The target was UPF0235 protein CMI59_09585, from Parvibaculum.

Target sequence: MRPPLPGDLPVRRAPDGVLVALKVTPKSGANRIEGLVGDGDGTRLRLRVTAAPEKGKANEAVMKLVAKAWGLPKSSLSIASGETAPLKMLLVRGDSAVLEEDIAAYIRGLS

Starting binder sequence: QEEKKIEKYLKQMRFILRISNHLVENSEGINEDDIKELIAIQKRRFRKFLRMYRRSKLSSEVRQEIREAIIELIKLLRRFRRVLKRKERQ

The two are predicted to dock like this:
Amino acid sequence: MRPPLPGDLPVRRAPDGVLVALKVTPKSGANRIEGLVGDGDGTRLRLRVTAAPEKGKANEAVMKLVAKAWGLPKSSLSIASGETAPLKMLLVRGDSAVLEEDIAAYIRGLS
Amino acid sequence: QEEKKIEKYLKQMRFILRISNHLVENSEGINEDDIKELIAIQKRRFRKFLRMYRRSKLSSEVRQEIREAIIELIKLLRRFRRVLKRKERQ
Repeated sequence: MRPPLPGDLPVRRAPDGVLVALKVTPKSGANRIEGLVGDGDGTRLRLRVTAAPEKGKANEAVMKLVAKAWGLPKSSLSIASGETAPLKMLLVRGDSAVLEEDIAAYIRGLS
Repeated sequence: QEEKKIEKYLKQMRFILRISNHLVENSEGINEDDIKELIAIQKRRFRKFLRMYRRSKLSSEVRQEIREAIIELIKLLRRFRRVLKRKERQ
């Protein structure tokens, strides 16, 4: 039996890794990966960062938080879209099949 | 309840170990500073696991899971150190 929401997971393959759909809340009390949230057109992984939203500070905090939480080098991460918006796509470089499977399993374990 | 929180920690650590081992297999694209940072992070995790292992109030199942995670972390640290040594010679 498949999980009921494969199309609702915020992870999909890309040629050079995976894309993770994020909803980022800046100026929070802590840096934290929280869980899944709905967003009009799909599901996103909610992140909270203490950094301000301007001048790329939130983007740097996002990459730092994810790199630390997932044991990845920061150089494997980049913001593929939404550089100035709370709805962002994070590119995680690597083997796309392996990363998709592992990150999806991590996300399912959040709930 | 305490064991369930520890099990969640262990599940997260197993995910990190899986991801990190895949990275070390493709280490040509990882720069020296990233490897040093990853080693430092994993060393801090090793110390945390060692303290958890020394606590006597865990079930034998949880203690075994911690032991396995420690072994895998030591293996990962050795692999990262070998990669770092290769890059330092270049």

Every structure and binding outcome here came from computation, not experiment.

The first mutant, carrying R18K and D34K, was predicted to bind the target worse than the starting design, our initial reference. Binder R18 had formed a salt bridge with target D102, while binder D34 had rested against target P73 and hydrogen-bonded to S75. The mutant could not be placed reliably on the target. One swap kept a charge and the other reversed one, but their effects could not be separated.

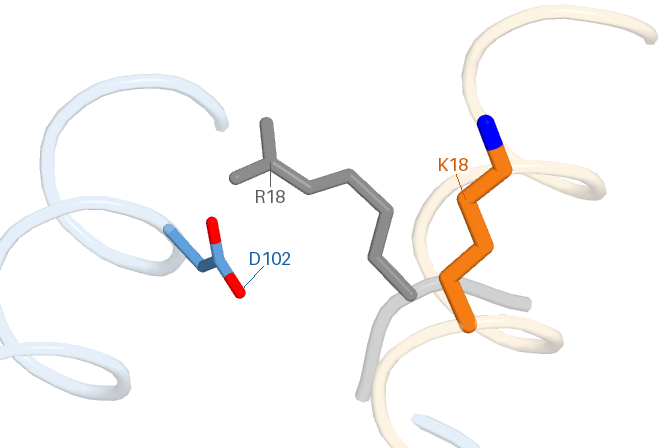
R18K laid onto the reference pose near target D102, with the old side chain gray, the new one orange and target residues blue. Only one of the repeated predictions is pictured each time, with dashes for its possible hydrogen bonds; the discussion ignores those that don't recur across predictions.

Here's what F15A did to this binder: it left predicted affinity about unchanged. The phenyl ring had lain against target W70, D102, I103 and Y106, whereas alanine touched A105. However, binder I16 now reached target Y106, I19 reached I103, and S20 bonded to the W70 backbone, although D34 lost its bond to S75. The neighbors apparently made up for the ring. The reference stayed.

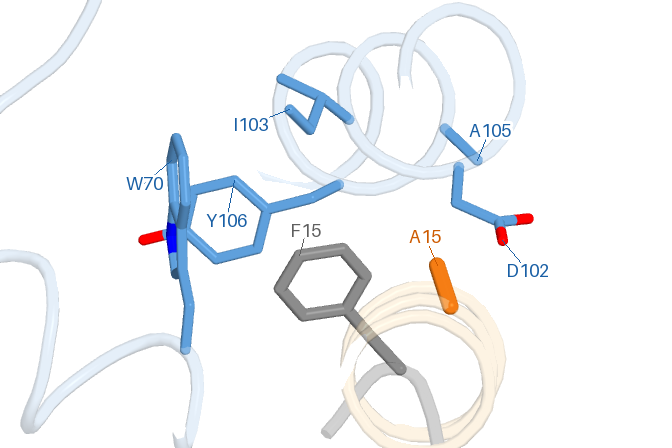
F15A with target W70, D102, I103, A105 and Y106.

Next we had I16L with S20N, which appeared in the model to impair binding. Binder I16 had sat against target A69 and W70, and S20 had only grazed G71. With no dependable complex to inspect, neither swap could be singled out.

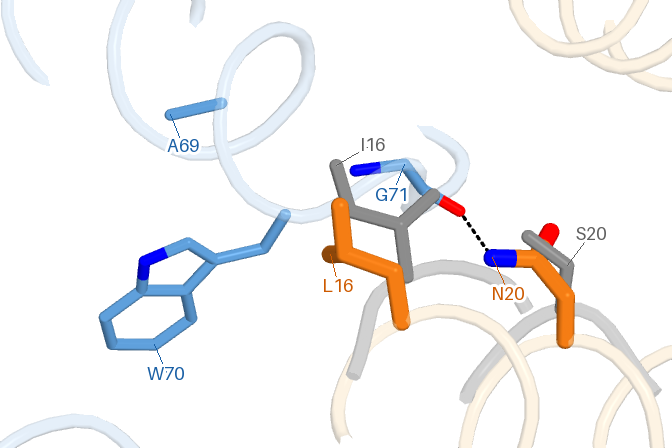
I16L and S20N with target A69, W70 and G71.

Per the model, F15D, I16W and S20N together probably impaired recognition of the target, and the binder found no settled position. Aspartate put a charge where the ring had met target W70, I103 and Y106, close to the acidic D102. Tryptophan added bulk beside target A69 and W70, and asparagine lengthened the side chain near G71. Repulsion or crowding could have been responsible.

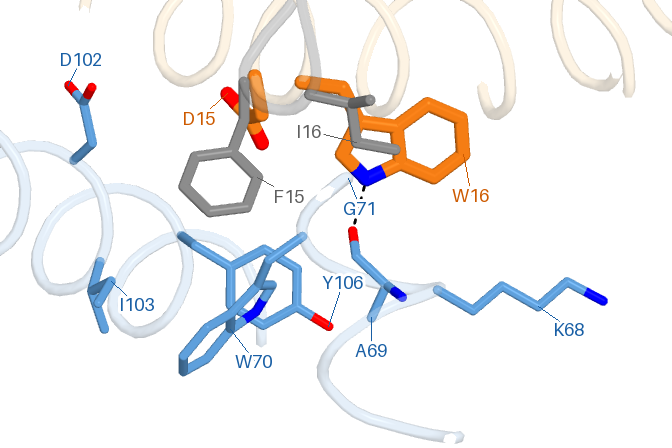
I16W and F15D with target K68, A69, W70, G71, D102, I103 and Y106.

What happened to predicted binding with S20N alone was that it stayed about level. Where serine had brushed target G71, the longer asparagine hydrogen-bonded to its backbone, while binder L38 traded contact with G71 for P73. The new bond brought no clear benefit here, and the starting design remained the reference.

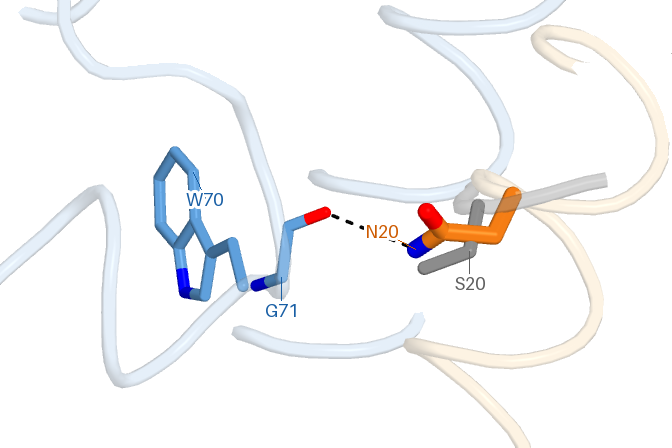
S20N with target W70 and G71.

Introducing F15A with D34E gave an improvement in predicted binding. Binder A15 lay against target A105 and Y106, and binder Q12, I16 and I19 gained contacts with target G109, Y106 and I103, respectively. Aspartate 34 had touched target P73 and bonded to S75; glutamate bonded to the backbone of K74 and S75. Since F15A alone had been neutral, the longer acid probably made the difference, at least alongside alanine. Both swaps entered the reference.

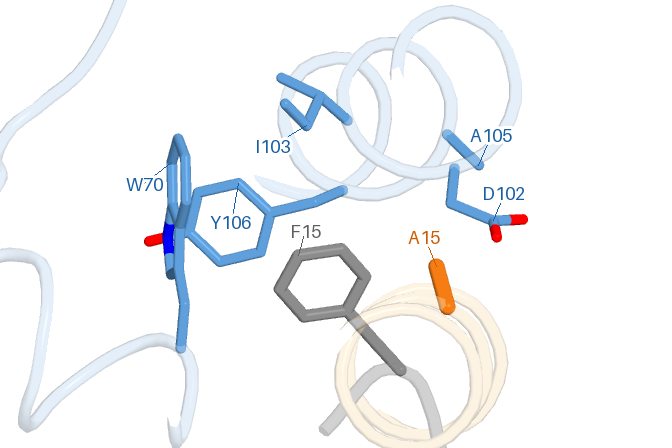
F15A with target W70, D102, I103, A105 and Y106.

The A40E mutant was predicted to bind about as well as this new reference. Neither alanine nor glutamate at that spot on the binder's second helix made lasting contact with the target, which probably explains the indifference. The swap was not kept.

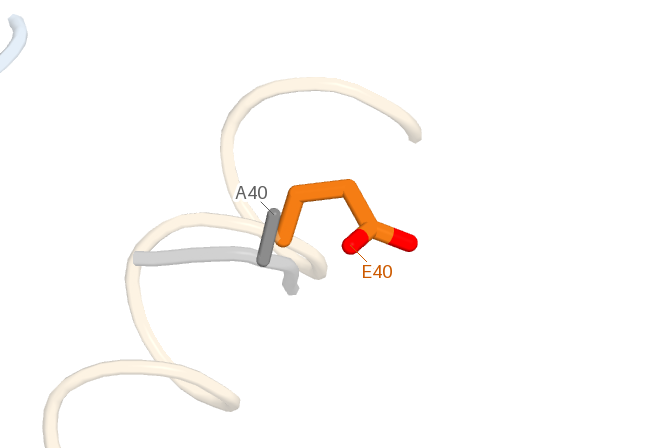
A40E, with no target residue near enough to draw.

As for R45A, it lowered computed affinity. Binder R45 had hydrogen-bonded to the backbone of target A69, near the end of a helix, where exposed carbonyls generally welcome a positively charged donor. Alanine had no such side chain to offer, and the complex became uncertain, suggesting that arginine helped anchor the second helix.

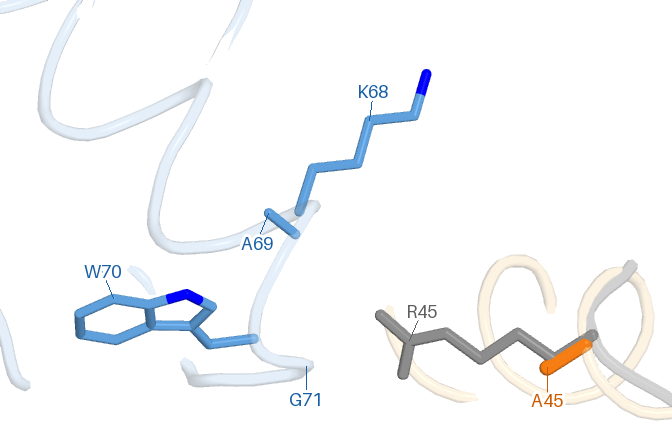
R45A with target K68, A69, W70 and G71.

Then came K8Y, S20D and Q42H, which appeared to impair modeled binding severely. Binder K8 had bonded to the backbone of target S111, S20 had bonded to the backbone of W70 and G71, and Q42 had skimmed G71. No credible placement survived. An acid facing backbone carbonyls was a plausible cause, though the swaps were confounded.

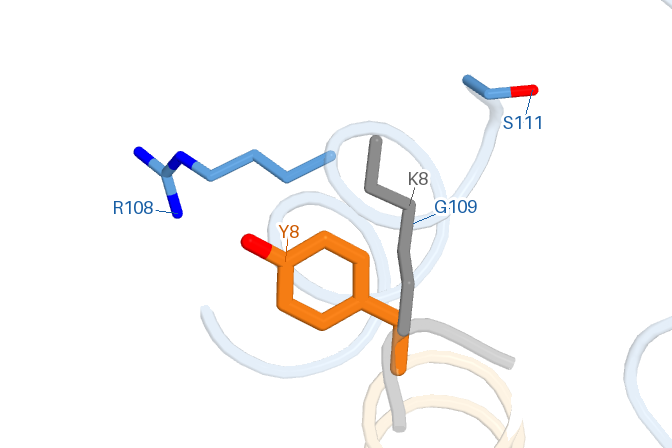
K8Y with target R108, G109 and S111.

Per the model, S20N on the reference containing A15 and E34 probably enhanced recognition, and by a large margin. Asparagine kept serine's bonds to the backbone of target W70 and G71 and also nestled against G71. Binder I41 reached G71 too, although I19 and L23 lost contact with L72, and I19 with I103. This same swap had been neutral in the starting design, so the earlier changes had perhaps seated the helix where the amide fitted better. This mutant became the reference.

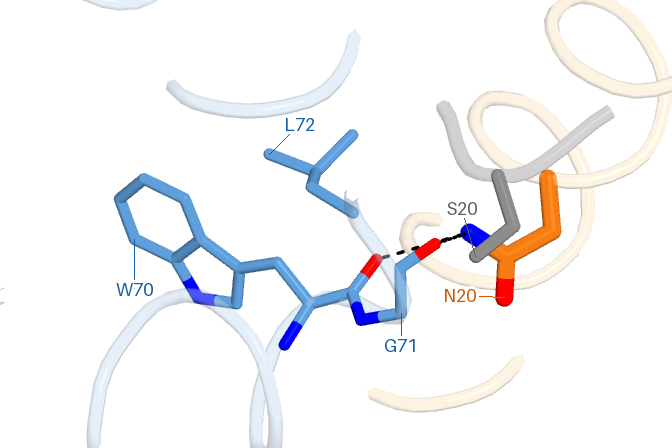
S20N with target W70, G71 and L72.

With K8N, K11L and V83I, predicted binding went down sharply. Binder position 8 only brushed target G109 and S111, before and after. L11 made a glancing contact with G109 that lysine had not, and position 83, on the third helix, stayed out of contact. Binder N20 lost its close fit against target G71, but these small changes did not explain so large a drop.

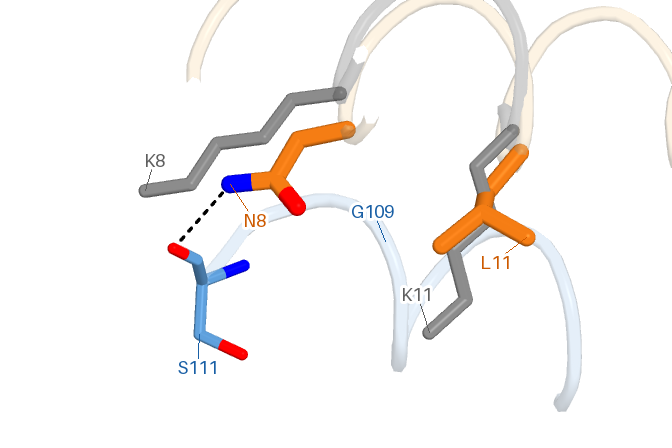
K8N and K11L with target G109 and S111.

Introducing E34K brought a steep decline in predicted binding. Binder E34 had leaned on target P73 and bonded to both the backbone and side chain of S75; with lysine, no trustworthy complex emerged. A carboxylate can accept hydrogen bonds from the backbone NH groups exposed at the start of a helix, as here. Lysine cannot, and target K74 might also have repelled it. That would fit the earlier mutant containing D34K as well.

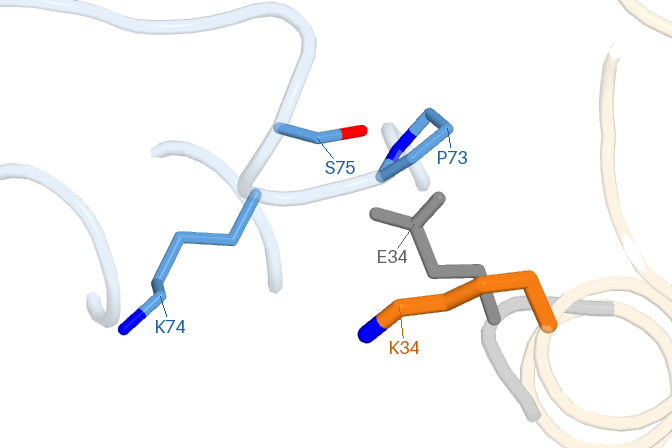
E34K with target P73, K74 and S75.

The N20D mutant was predicted to bind far worse, and it lacked a convincing binding geometry. Binder N20 had bonded to the backbone of target W70 and G71. Aspartate has nearly the same shape, but replaces the amide's donor with a negatively charged oxygen. Since serine and asparagine can both donate a hydrogen bond, the inference was that this site needed a donor.

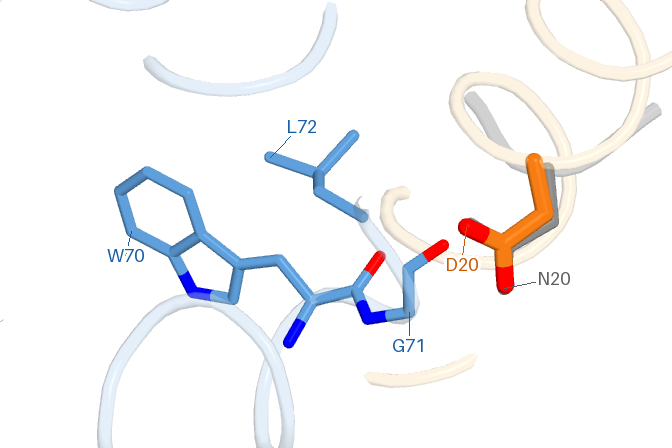
N20D with target W70, G71 and L72.

Here's what Q12R, I16L and Q64R did: they raised predicted affinity. Binder R12 kept glutamine's contacts with target Y106 and G109, extended to L110 and bonded to the G109 backbone. L16 touched target W70 and Y106, as isoleucine had, and position 64 remained away from the target. The contacts pointed toward R12, another arginine at the end of a target helix, but no mutant isolated it. All three swaps joined the reference.

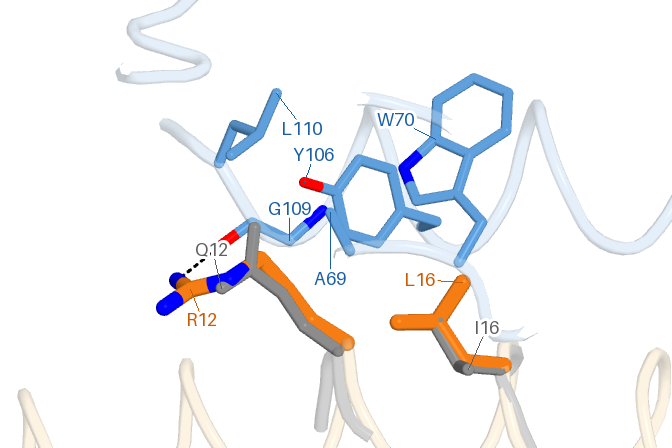
Q12R and I16L with target A69, W70, Y106, G109 and L110.

The combination of R12E, L23Q and L38E appeared to impair modeled binding greatly, leaving no reliable arrangement of the two chains. R12E removed the donor to the target G109 backbone and reversed its charge. Binder L23 had covered target P73, and L38 had covered G71, L72 and P73, so the other swaps put polar groups on a largely nonpolar patch. Any of these could have contributed.

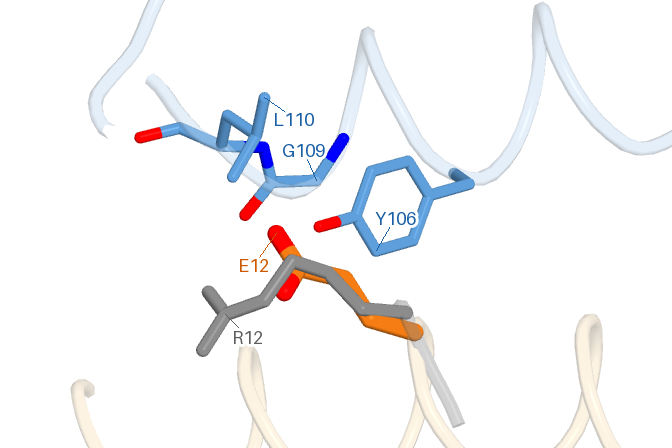
R12E laid onto the reference pose, with target Y106, G109 and L110.

Per the model, K8Y, H22K and I41Y probably impaired recognition badly. Binder Y8 lay against target R108, giving up lysine's bond to the S111 backbone. K22 formed a salt bridge with target D95 in place of histidine's contacts with D95 and V98. Y41 kept isoleucine's contacts with target K68 and G71, added W70 and bonded to the A69 backbone. The new interactions evidently did not compensate, and the contacts did not reveal which swap was costly.

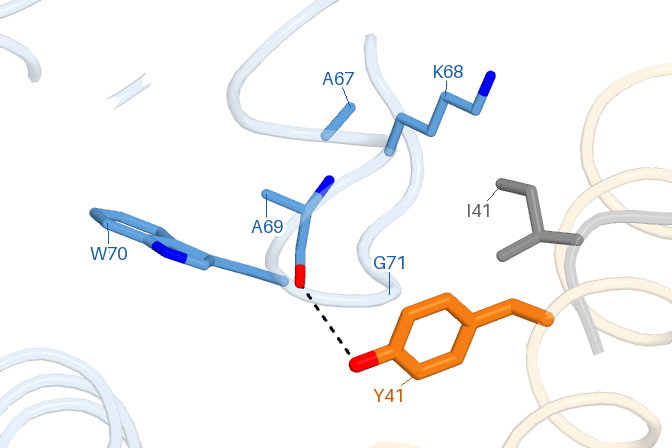
I41Y with target A67, K68, A69, W70 and G71.

The best design overall therefore carried Q12R, F15A, I16L, S20N, D34E and Q64R. It was predicted to bind far better than the starting design, with a confidently modeled interface.

Final binder sequence: QEEKKIEKYLKRMRALLRINNHLVENSEGINEDEIKELIAIQKRRFRKFLRMYRRSKLSSEVRREIREAIIELIKLLRRFRRVLKRKERQ

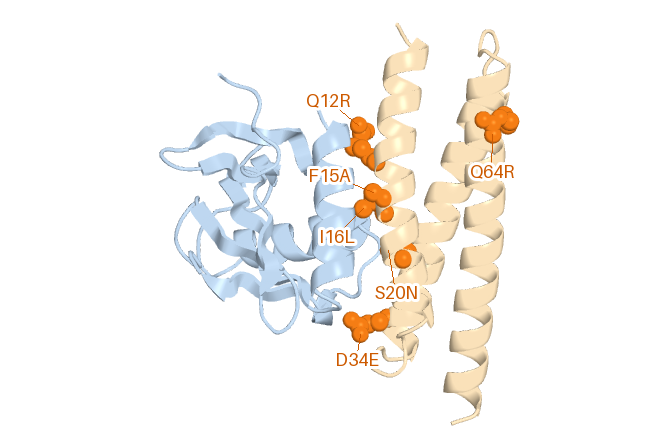
The final complex, with the target pale blue, the binder pale orange and side chains that differ from the start as orange spheres.

So what did this target want? The predictions favored polar side chains matched to its exposed backbone. The clearest cases were a neutral donor, asparagine, at binder position 20 for target W70 and G71, glutamate at 34 for the region around S75, and arginine at 45 for A69. With less direct evidence, they favored binder R12 and K8 near target G109 and S111, and R18 opposite D102.

Around those bonds, the favored design used nonpolar side chains: binder A15, L16 and I19 against the target surface formed by W70, L99, I103, A105 and Y106, and binder L23, I30, L38 and I41 along the G71 to P73 loop. Binder H22 rested on target D95 and V98. A ring at binder position 15 was dispensable, and position 40 tolerated an acid. The predictions argued against an acid at 20, lysine at 34 and truncation at 45, and, from combined swaps only, against charges on the nonpolar patches or bulky aromatics at 8, 16 and 41.